Editing a nanobody against a Dermabacter WXG100 protein

The target is a Dermabacter protein of the WXG100 family, whose members are associated with type VII secretion. The site is almost entirely helical, with nonpolar side chains flanked by polar and acidic ones.

Target sequence: MMKGMDPGSVETMAGELESLAVSLRDTGSNAVNMVQSLEWAGEDRENFLAQLGTLAHAGDDNAARLGLLAENARGQVAEQRAASSAG

Starting nanobody: EVQLVESGGGLVQAGGSLRLSCAASGRTSSIDAMGWFRQAPGKERTFVARIYWSDGSTYYADSVKGRFTISRDNAKNTVYLQMNSLKPEDTAIYYCAAAELILGLLLYVYWGQGTQVTVSS

Predicted starting complex, target first:
Amino acid sequence: MMKGMDPGSVETMAGELESLAVSLRDTGSNAVNMVQSLEWAGEDRENFLAQLGTLAHAGDDNAARLGLLAENARGQVAEQRAASSAG
Amino acid sequence: EVQLVESGGGLVQAGGSLRLSCAASGRTSSIDAMGWFRQAPGKERTFVARIYWSDGSTYYADSVKGRFTISRDNAKNTVYLQMNSLKPEDTAIYYCAAAELILGLLLYVYWGQGTQVTVSS
């Protein structure tokens, strides 16, 4: 519960978290597409794909976590607004 | 989610052999390739060998070609690395990796905990 916070500010923050999650996934997809377009062979490529794979996986996980935080924040705002209306 | 568990590491004399195993579990249907990487003390992790899951085609780093053989058992979701004619330079932590096609690019996404191989002279 977001006690002592302005609900409108929390909603703005939640939207910003969602925008960040989208941007993170777009950046990851763009990086993969760039590498896919390269003429590159050999074991150095395998080493790079190992590093990129680790980063892409971490980036996707972080994007999902940002989405969940935004969802949680919005849920708390809805609860706070419902409590205020009842009073 | 895919979990990888390596086994078979240990201490061996130069010229000897070891066989590493890596068992995959979880959502293994998403795996398109598996491979081995190694990290020597103070060095970056580097590619050793890869095998495509569908057709069994293989690729090796130049430093191990002819000495190491990667193979698979699709029924057990397991990959093996047979390491022959071992040299002190092969001393490293060996990591199993599983790769998926992501937007058409084969990326090594899942990693095991690593198993230590020590080759003494």

All structures and binding effects here come from computation, not experiment. Residues are numbered sequentially along each chain, without an antibody numbering scheme, and every edit is to the binder.

At the start, the binder's second hypervariable loop, CDR2, meets target Gly42, Glu43 and Glu46. Its third, CDR3, reaches across target residues from Ser29 to His57, and its framework also contributes. This design is the first running best.

Variant 1. What happens with Tyr59 to Thr in CDR2, plus Leu107 to Val and Tyr108 to His in CDR3?

Result: Binding is far less likely, by the model. Binder Tyr59 and Tyr108 originally hydrogen bond to the target's Glu43 backbone and Glu46, respectively, while Leu107 rests against target Leu49, Leu52 and Gly53. The variant cannot be placed reliably, so what becomes of these contacts is unknown.

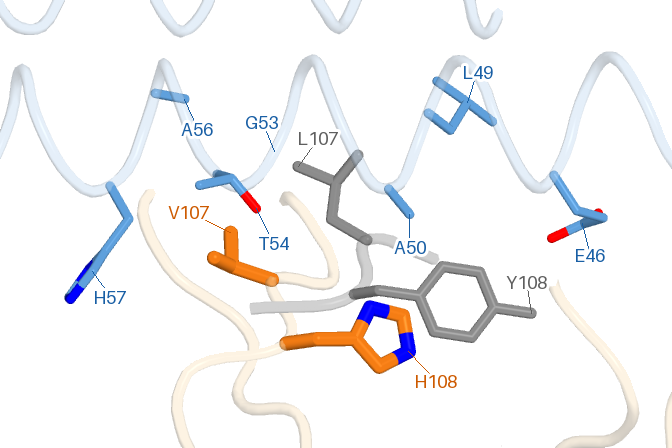
Leu107 to Val and Tyr108 to His, with old side chains gray, new ones orange, and target residues including Glu46, Leu49 and Ala50 blue. Throughout, dashed lines are the polar contacts of just the one model drawn; some don't hold up in repeat predictions, and the text doesn't count them.

Variant 2. How about Asp32 to Tyr in CDR1, with Ala99 to Gly and Leu103 to Gly in CDR3?

Result: Predicted binding is about the same, and the running best stays. Binder positions 32 and 99 make no consistent contact before or after. Position 103 gives up packing against target Ser29 and Val32 and a backbone hydrogen bond to Gln36, suggesting these are dispensable.

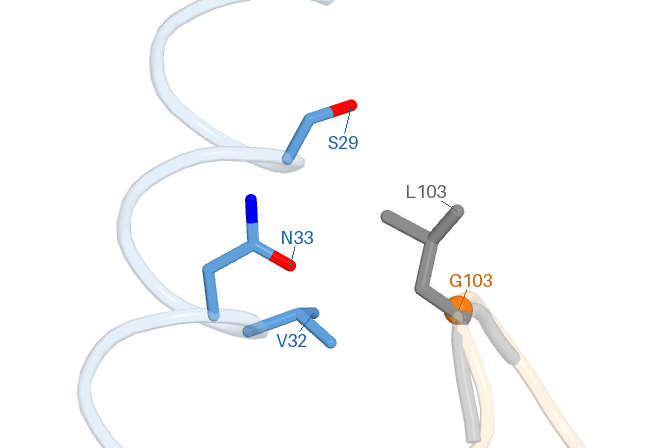
Leu103 to Gly beside target Ser29, Val32 and Asn33.

Variant 3. What do Gly104 to Gln, Leu107 to Ile and Tyr108 to Met do in CDR3?

Result: They are expected to hurt badly. No dependable complex emerges. Methionine lacks the hydroxyl that binder Tyr108 offers target Glu46, and isoleucine branches closer to the backbone than leucine, but no single edit can be blamed.

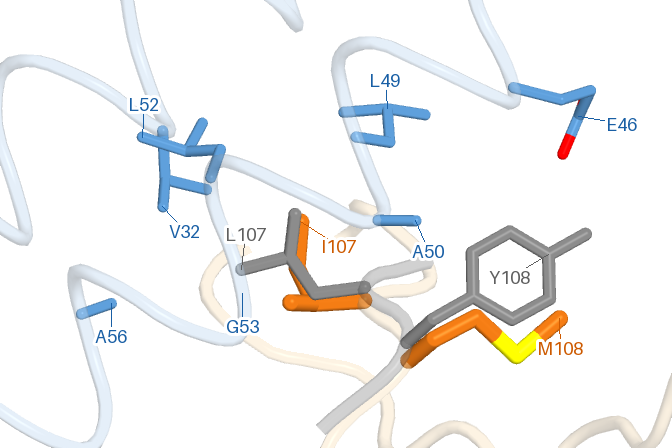
Leu107 to Ile and Tyr108 to Met with target Glu46, Leu49 and Leu52.

Variant 4. What follows from Leu105 to Gly alone in CDR3?

Result: The model makes this variant more likely to bind, and it becomes the running best. The leucine lay against target Val32, Val35 and Leu49, whereas glycine only grazes Val32 and Gln36. Meanwhile, binder Ile102 gains contact with target Ala56 and His57, and binder Leu103 moves from target Ser29 and Val32 to Arg25. Glycine's flexibility may let the loop settle more favorably.

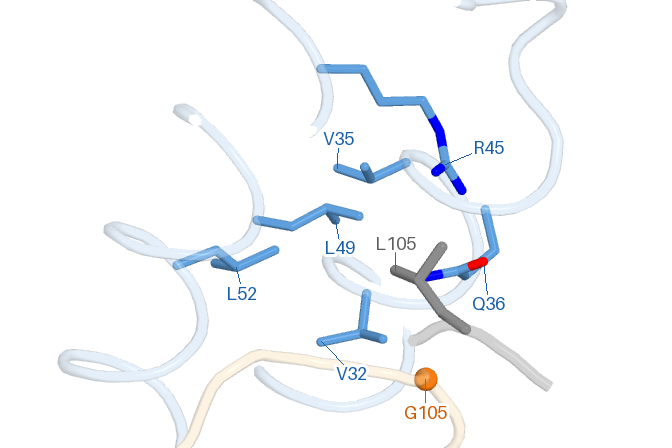
Leu105 to Gly near target Val32, Val35 and Leu49.

Variant 5. How does CDR3 respond to Glu100 to Arg, Leu106 to Phe and Val109 to Tyr?

Result: The set is expected to help, and all three edits enter the running best. Binder Arg100 forms a salt bridge with target Asp60, where glutamate had no steady partner. Tyr109 extends valine's contact with target His57 to Ala56 and Asp60, hydrogen bonding to the latter. Phe106 presses on target Leu49, which leucine only brushed, and binder Ile102 relocates to target Gly28, Ser29 and Val32. Engaging the aspartate plausibly contributes, though no edit is isolated.

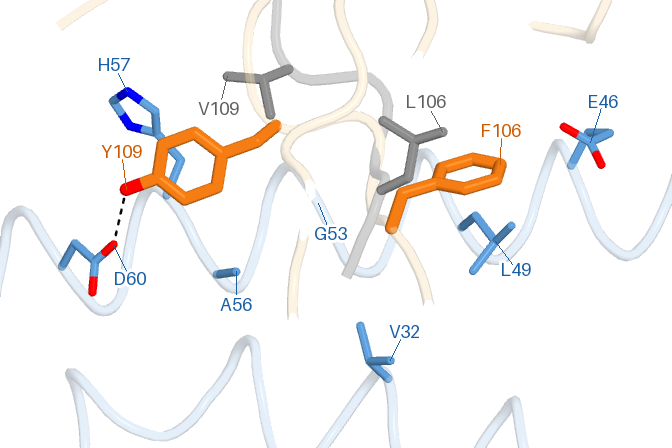
Val109 to Tyr and Leu106 to Phe with target Leu49, His57 and Asp60.

Variant 6. What about Gly104 to Leu, Leu107 to Ile and Tyr109 to Arg?

Result: This variant is much less likely to bind, by the model. In the running best, the binder's Gly104 backbone hydrogen bonds to target Gln36, and Leu107 nestles among target Gly28, Ala31, Val32, Leu52 and Gly53. Arginine might seem a good partner for target Asp60, but there is no trustworthy structure to show such a pairing.

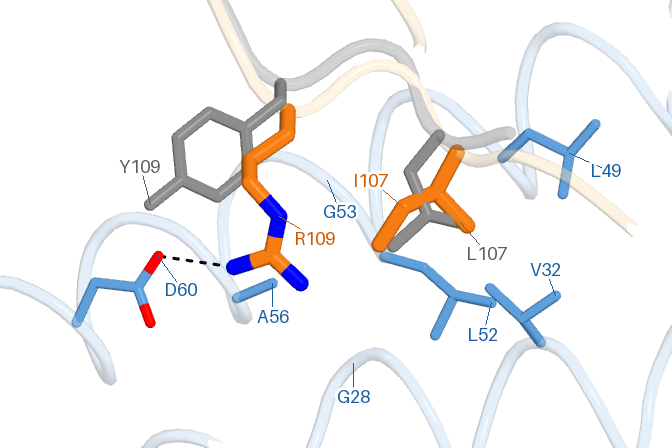
Leu107 to Ile and Tyr109 to Arg with target Val32, Leu52 and Asp60.

Variant 7. How do Gly104 to Asn, Gly105 to Ser and Tyr109 to Ser fare?

Result: They are expected to hurt greatly. Binder Ser105 gains hydrogen bonds to target Gln36 and Arg45, but Ser109 scarcely reaches the target, and Arg100 loses its salt bridge. The new polar contacts apparently cannot compensate for releasing target Asp60.

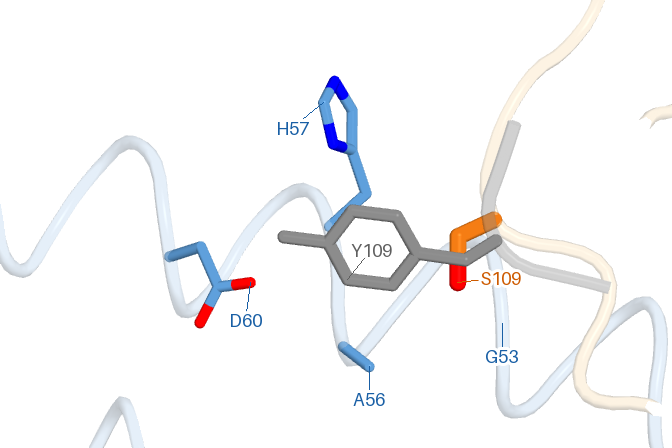
Tyr109 to Ser beside target Ala56, His57 and Asp60.

Variant 8. What does Tyr108 to Phe do by itself?

Result: Binding becomes less likely, by the model. The ring still lies on target Leu49 and Ala50, and the backbone hydrogen bond with Leu49 survives, but the hydrogen bond and packing with target Glu46 disappear. Since only a hydroxyl is removed, its link to that carboxylate probably matters.

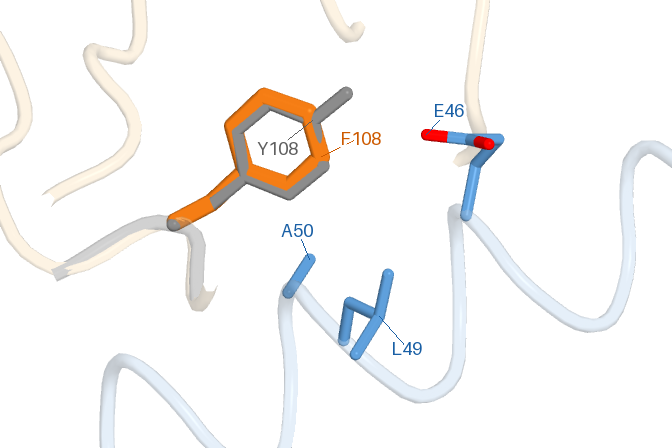
Tyr108 to Phe with target Glu46, Leu49 and Ala50.

Variant 9. What comes of Leu103 to Met, Gly104 to Leu and Tyr109 to Arg?

Result: The model rates binding far less likely. It finds no reliable arrangement to compare with binder Tyr109's hold on target Ala56, His57 and Asp60. The two edits shared with variant 6 fall under suspicion, but cannot be separated.

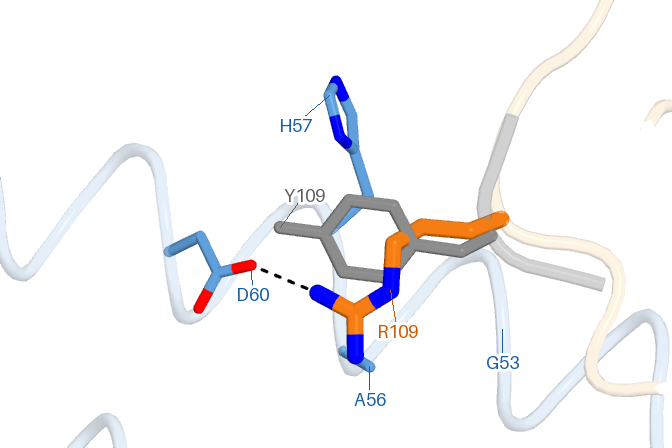
Tyr109 to Arg near target Ala56, His57 and Asp60.

Variant 10. Where do Leu103 to Ser, Gly105 to Leu and Phe106 to Leu lead?

Result: Together they are expected to hurt. Binder Leu105 regains its original packing, and the Ser103 backbone hydrogen bonds to target Gln36. However, Leu106 only skims target Leu49, Arg100 loses target Asp60, and Ile102 leaves target Gly28 and Ser29. The local gains seem to cost the rest of the loop.

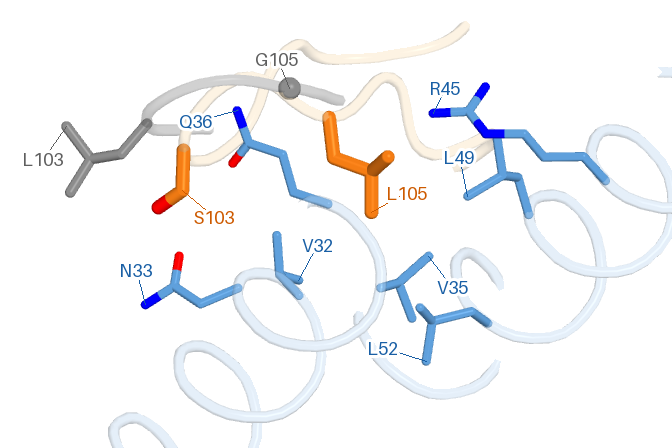
Gly105 to Leu and Leu103 to Ser with target Val32, Gln36 and Leu49.

Variant 11. What if Arg50 to Gln in CDR2 accompanies Ile102 to Tyr and Gly105 to Tyr?

Result: Binding is much less likely, by the model. Glutamine lacks the charge behind binder Arg50's salt bridge to target Glu46, and tyrosine adds bulk at 105, where glycine was favored over leucine. Without a credible complex, both explanations remain tentative.

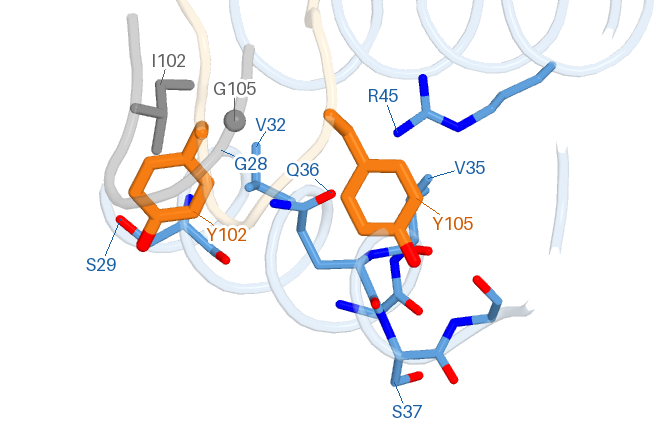
Ile102 to Tyr and Gly105 to Tyr, laid onto the earlier design's pose, near target Ser29, Val32 and Gln36.

Variant 12. How about Tyr59 to Phe, Leu103 to Glu and Tyr109 to Gly?

Result: These edits are expected to hurt severely. Binder Phe59 keeps its packing on target Gly42 and Glu46 but loses the hydrogen bond to the Glu43 backbone. Glu103 meets target Gln36, while Gly109 surrenders the tyrosine's packing and its bond to target Asp60. Either lost tyrosine could contribute.

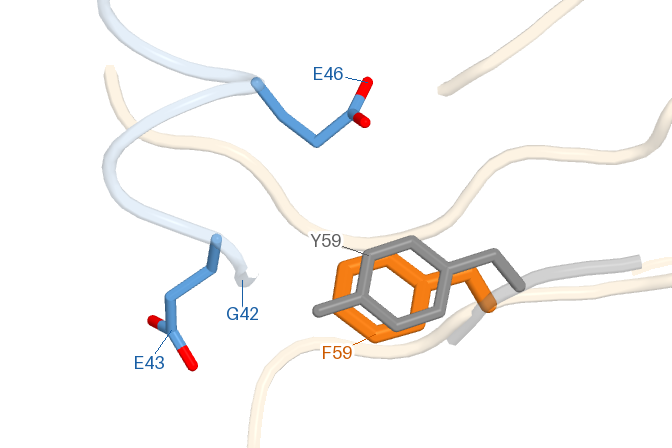
Tyr59 to Phe beside target Gly42, Glu43 and Glu46.

Variant 13. What happens with Asp32 to Tyr, Ile102 to Tyr and Leu103 to Ser?

Result: The variant is more likely to bind, by the model, and becomes the running best. Binder Tyr102 covers target Gly28, Ser29 and Val32, as isoleucine did. Binder Tyr32 has no steady contact, Ser103 touches only lightly, and Gly104 loses its hydrogen bond to target Gln36. These contacts do not explain the gain.

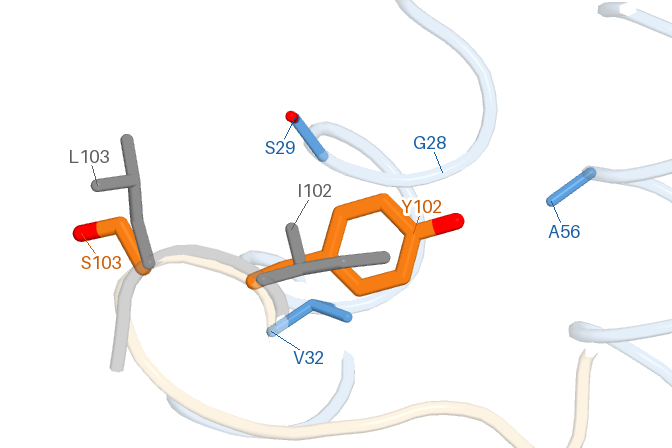
Ile102 to Tyr and Leu103 to Ser with target Gly28, Ser29 and Val32.

Variant 14. What do Tyr102 to Arg, Phe106 to Leu and Tyr108 to Val bring?

Result: They are expected to hurt a great deal. The binder shifts, taking position 108 from target Glu46, Leu49 and Ala50 to Ala56 and His57, and position 106 from target Leu49 to Ser29. Binder Arg102 pairs with target Asp60 while Arg100 loses it, so the new salt bridge merely replaces another.

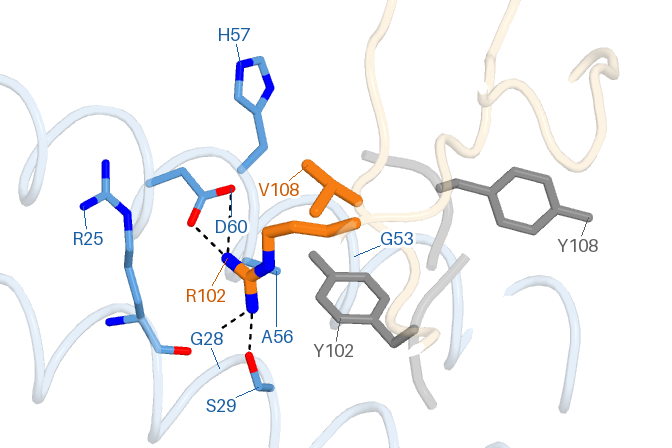
Tyr108 to Val and Tyr102 to Arg near target Ala56, His57 and Asp60, with the old binder laid onto the new pose.

Variant 15. What is the effect of Gly104 to Ala alone?

Result: The modelled likelihood of binding hardly changes, so glycine stays. Alanine packs against target Asn33 and Gln36, where glycine made only glancing contact. A methyl group appears to fit without adding much.

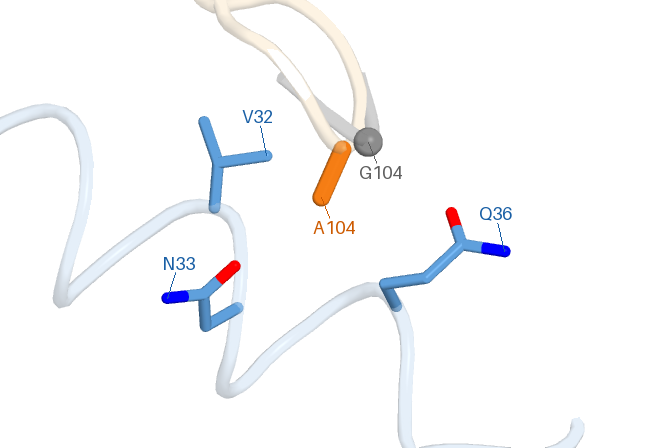
Gly104 to Ala beside target Val32, Asn33 and Gln36.

Variant 16. How does Tyr108 to His fare on its own?

Result: By the model, binding is far less likely. The binder repositions, histidine lands on target His57, and binder Arg100 loses its salt bridge. The shorter, more polar side chain probably cannot both reach target Glu46 and cover Leu49 and Ala50.

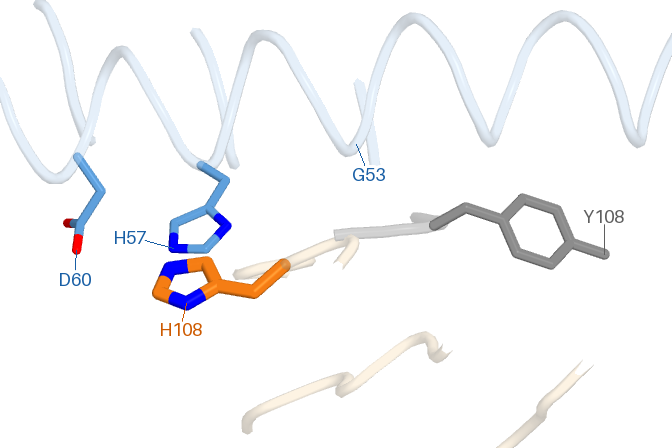
Tyr108 to His near target Gly53, His57 and Asp60, with the old binder laid onto the new pose.

Variant 17. What does Arg50 to Leu do alone?

Result: It is expected to hurt badly. Leucine cannot form arginine's salt bridge to target Glu46, and the binder no longer has a convincing placement. This suggests that the charge pair anchors the interface.

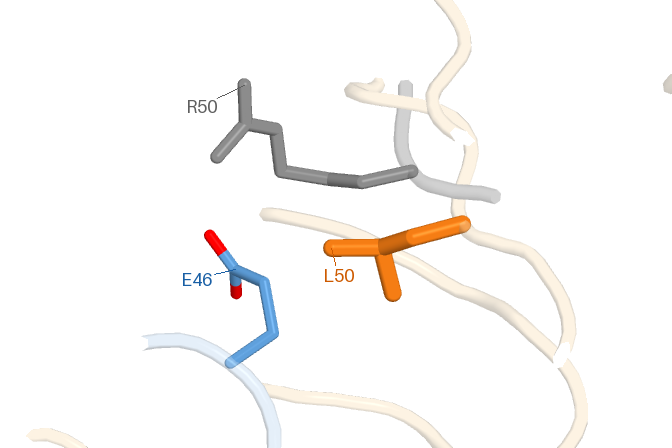
Arg50 to Leu with target Glu46.

Variant 18. What about Tyr102 to Asn?

Result: The model makes binding less likely. Asparagine retains contact with target Val32 but loses Gly28 and Ser29. A broad ring may better cover the shallow surface these small residues leave on the helix.

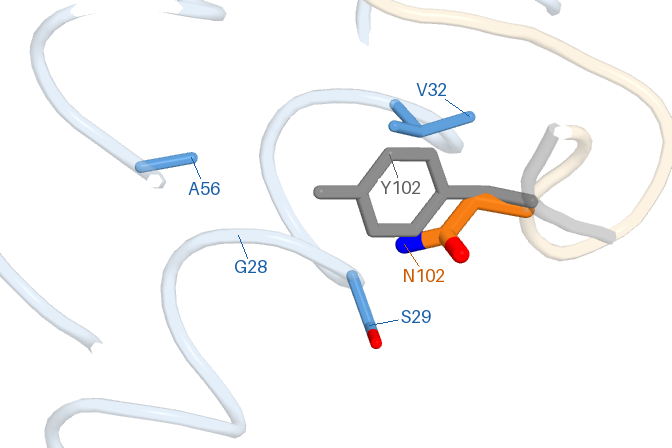
Tyr102 to Asn beside target Gly28, Ser29 and Val32.

Variant 19. What follows from Arg50 to His, Gly104 to Thr and Tyr108 to Leu?

Result: The combination is expected to hurt greatly. Binder His50 hydrogen bonds to target Glu46 in place of the salt bridge, and Thr104 makes only faint contact. The binder shifts, putting Leu108 on target Ala56 and His57. The similar shifts in variants 14 and 16 suggest that Tyr108 helps set the binder's position.

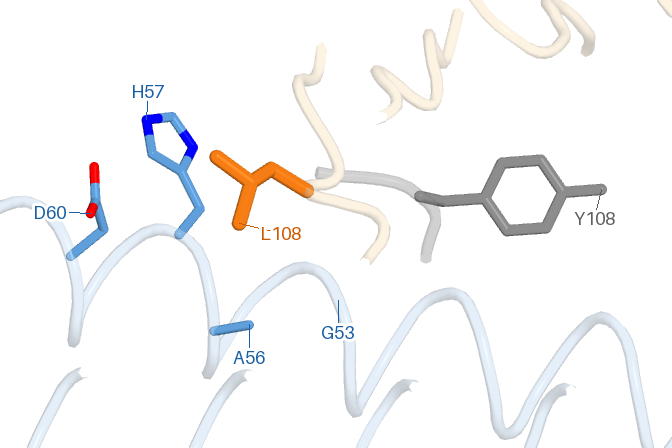
Tyr108 to Leu near target Ala56 and His57, with the old binder laid onto the new pose.

The overall best is variant 13, which is far more likely to bind than the start, by the model. It carries Asp32 to Tyr, Glu100 to Arg, Ile102 to Tyr, Leu103 to Ser, Leu105 to Gly, Leu106 to Phe and Val109 to Tyr.

Final nanobody: EVQLVESGGGLVQAGGSLRLSCAASGRTSSIYAMGWFRQAPGKERTFVARIYWSDGSTYYADSVKGRFTISRDNAKNTVYLQMNSLKPEDTAIYYCAAARLYSGGFLYYYWGQGTQVTVSS

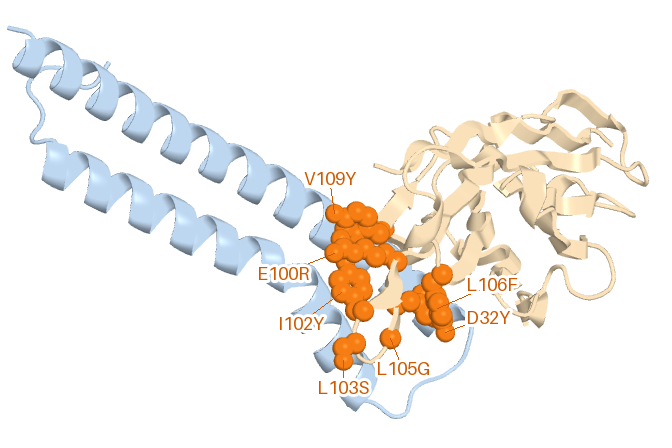
The whole final complex, with the target pale blue, the binder pale orange, and side chains that differ from the start as orange spheres.

The predictions favor a binder that meets target Glu46 with both a positive charge, from Arg50, and a hydroxyl, from Tyr108, whose ring also covers target Leu49 and Ala50. Single edits support both positions. They also favor glycine over leucine at binder position 105, and tyrosine over asparagine at 102, facing target Gly28, Ser29 and Val32.

Evidence from combined edits favors binder Arg100 and Tyr109 around target Asp60, nonpolar Phe106 and Leu107 against target Leu49, and Tyr59 at the target's Glu43 backbone. The binder's framework aromatics Phe37, Phe47 and Trp111 add packing but are untested, while position 104 accepts glycine or alanine.

The predictions argue against removing the charge at binder position 50, replacing the tyrosines at 108 and 109, or restoring bulk at 105. They favor keeping both target Glu46 and Asp60 engaged, with the nonpolar surface between them covered, over gaining a local contact at their expense.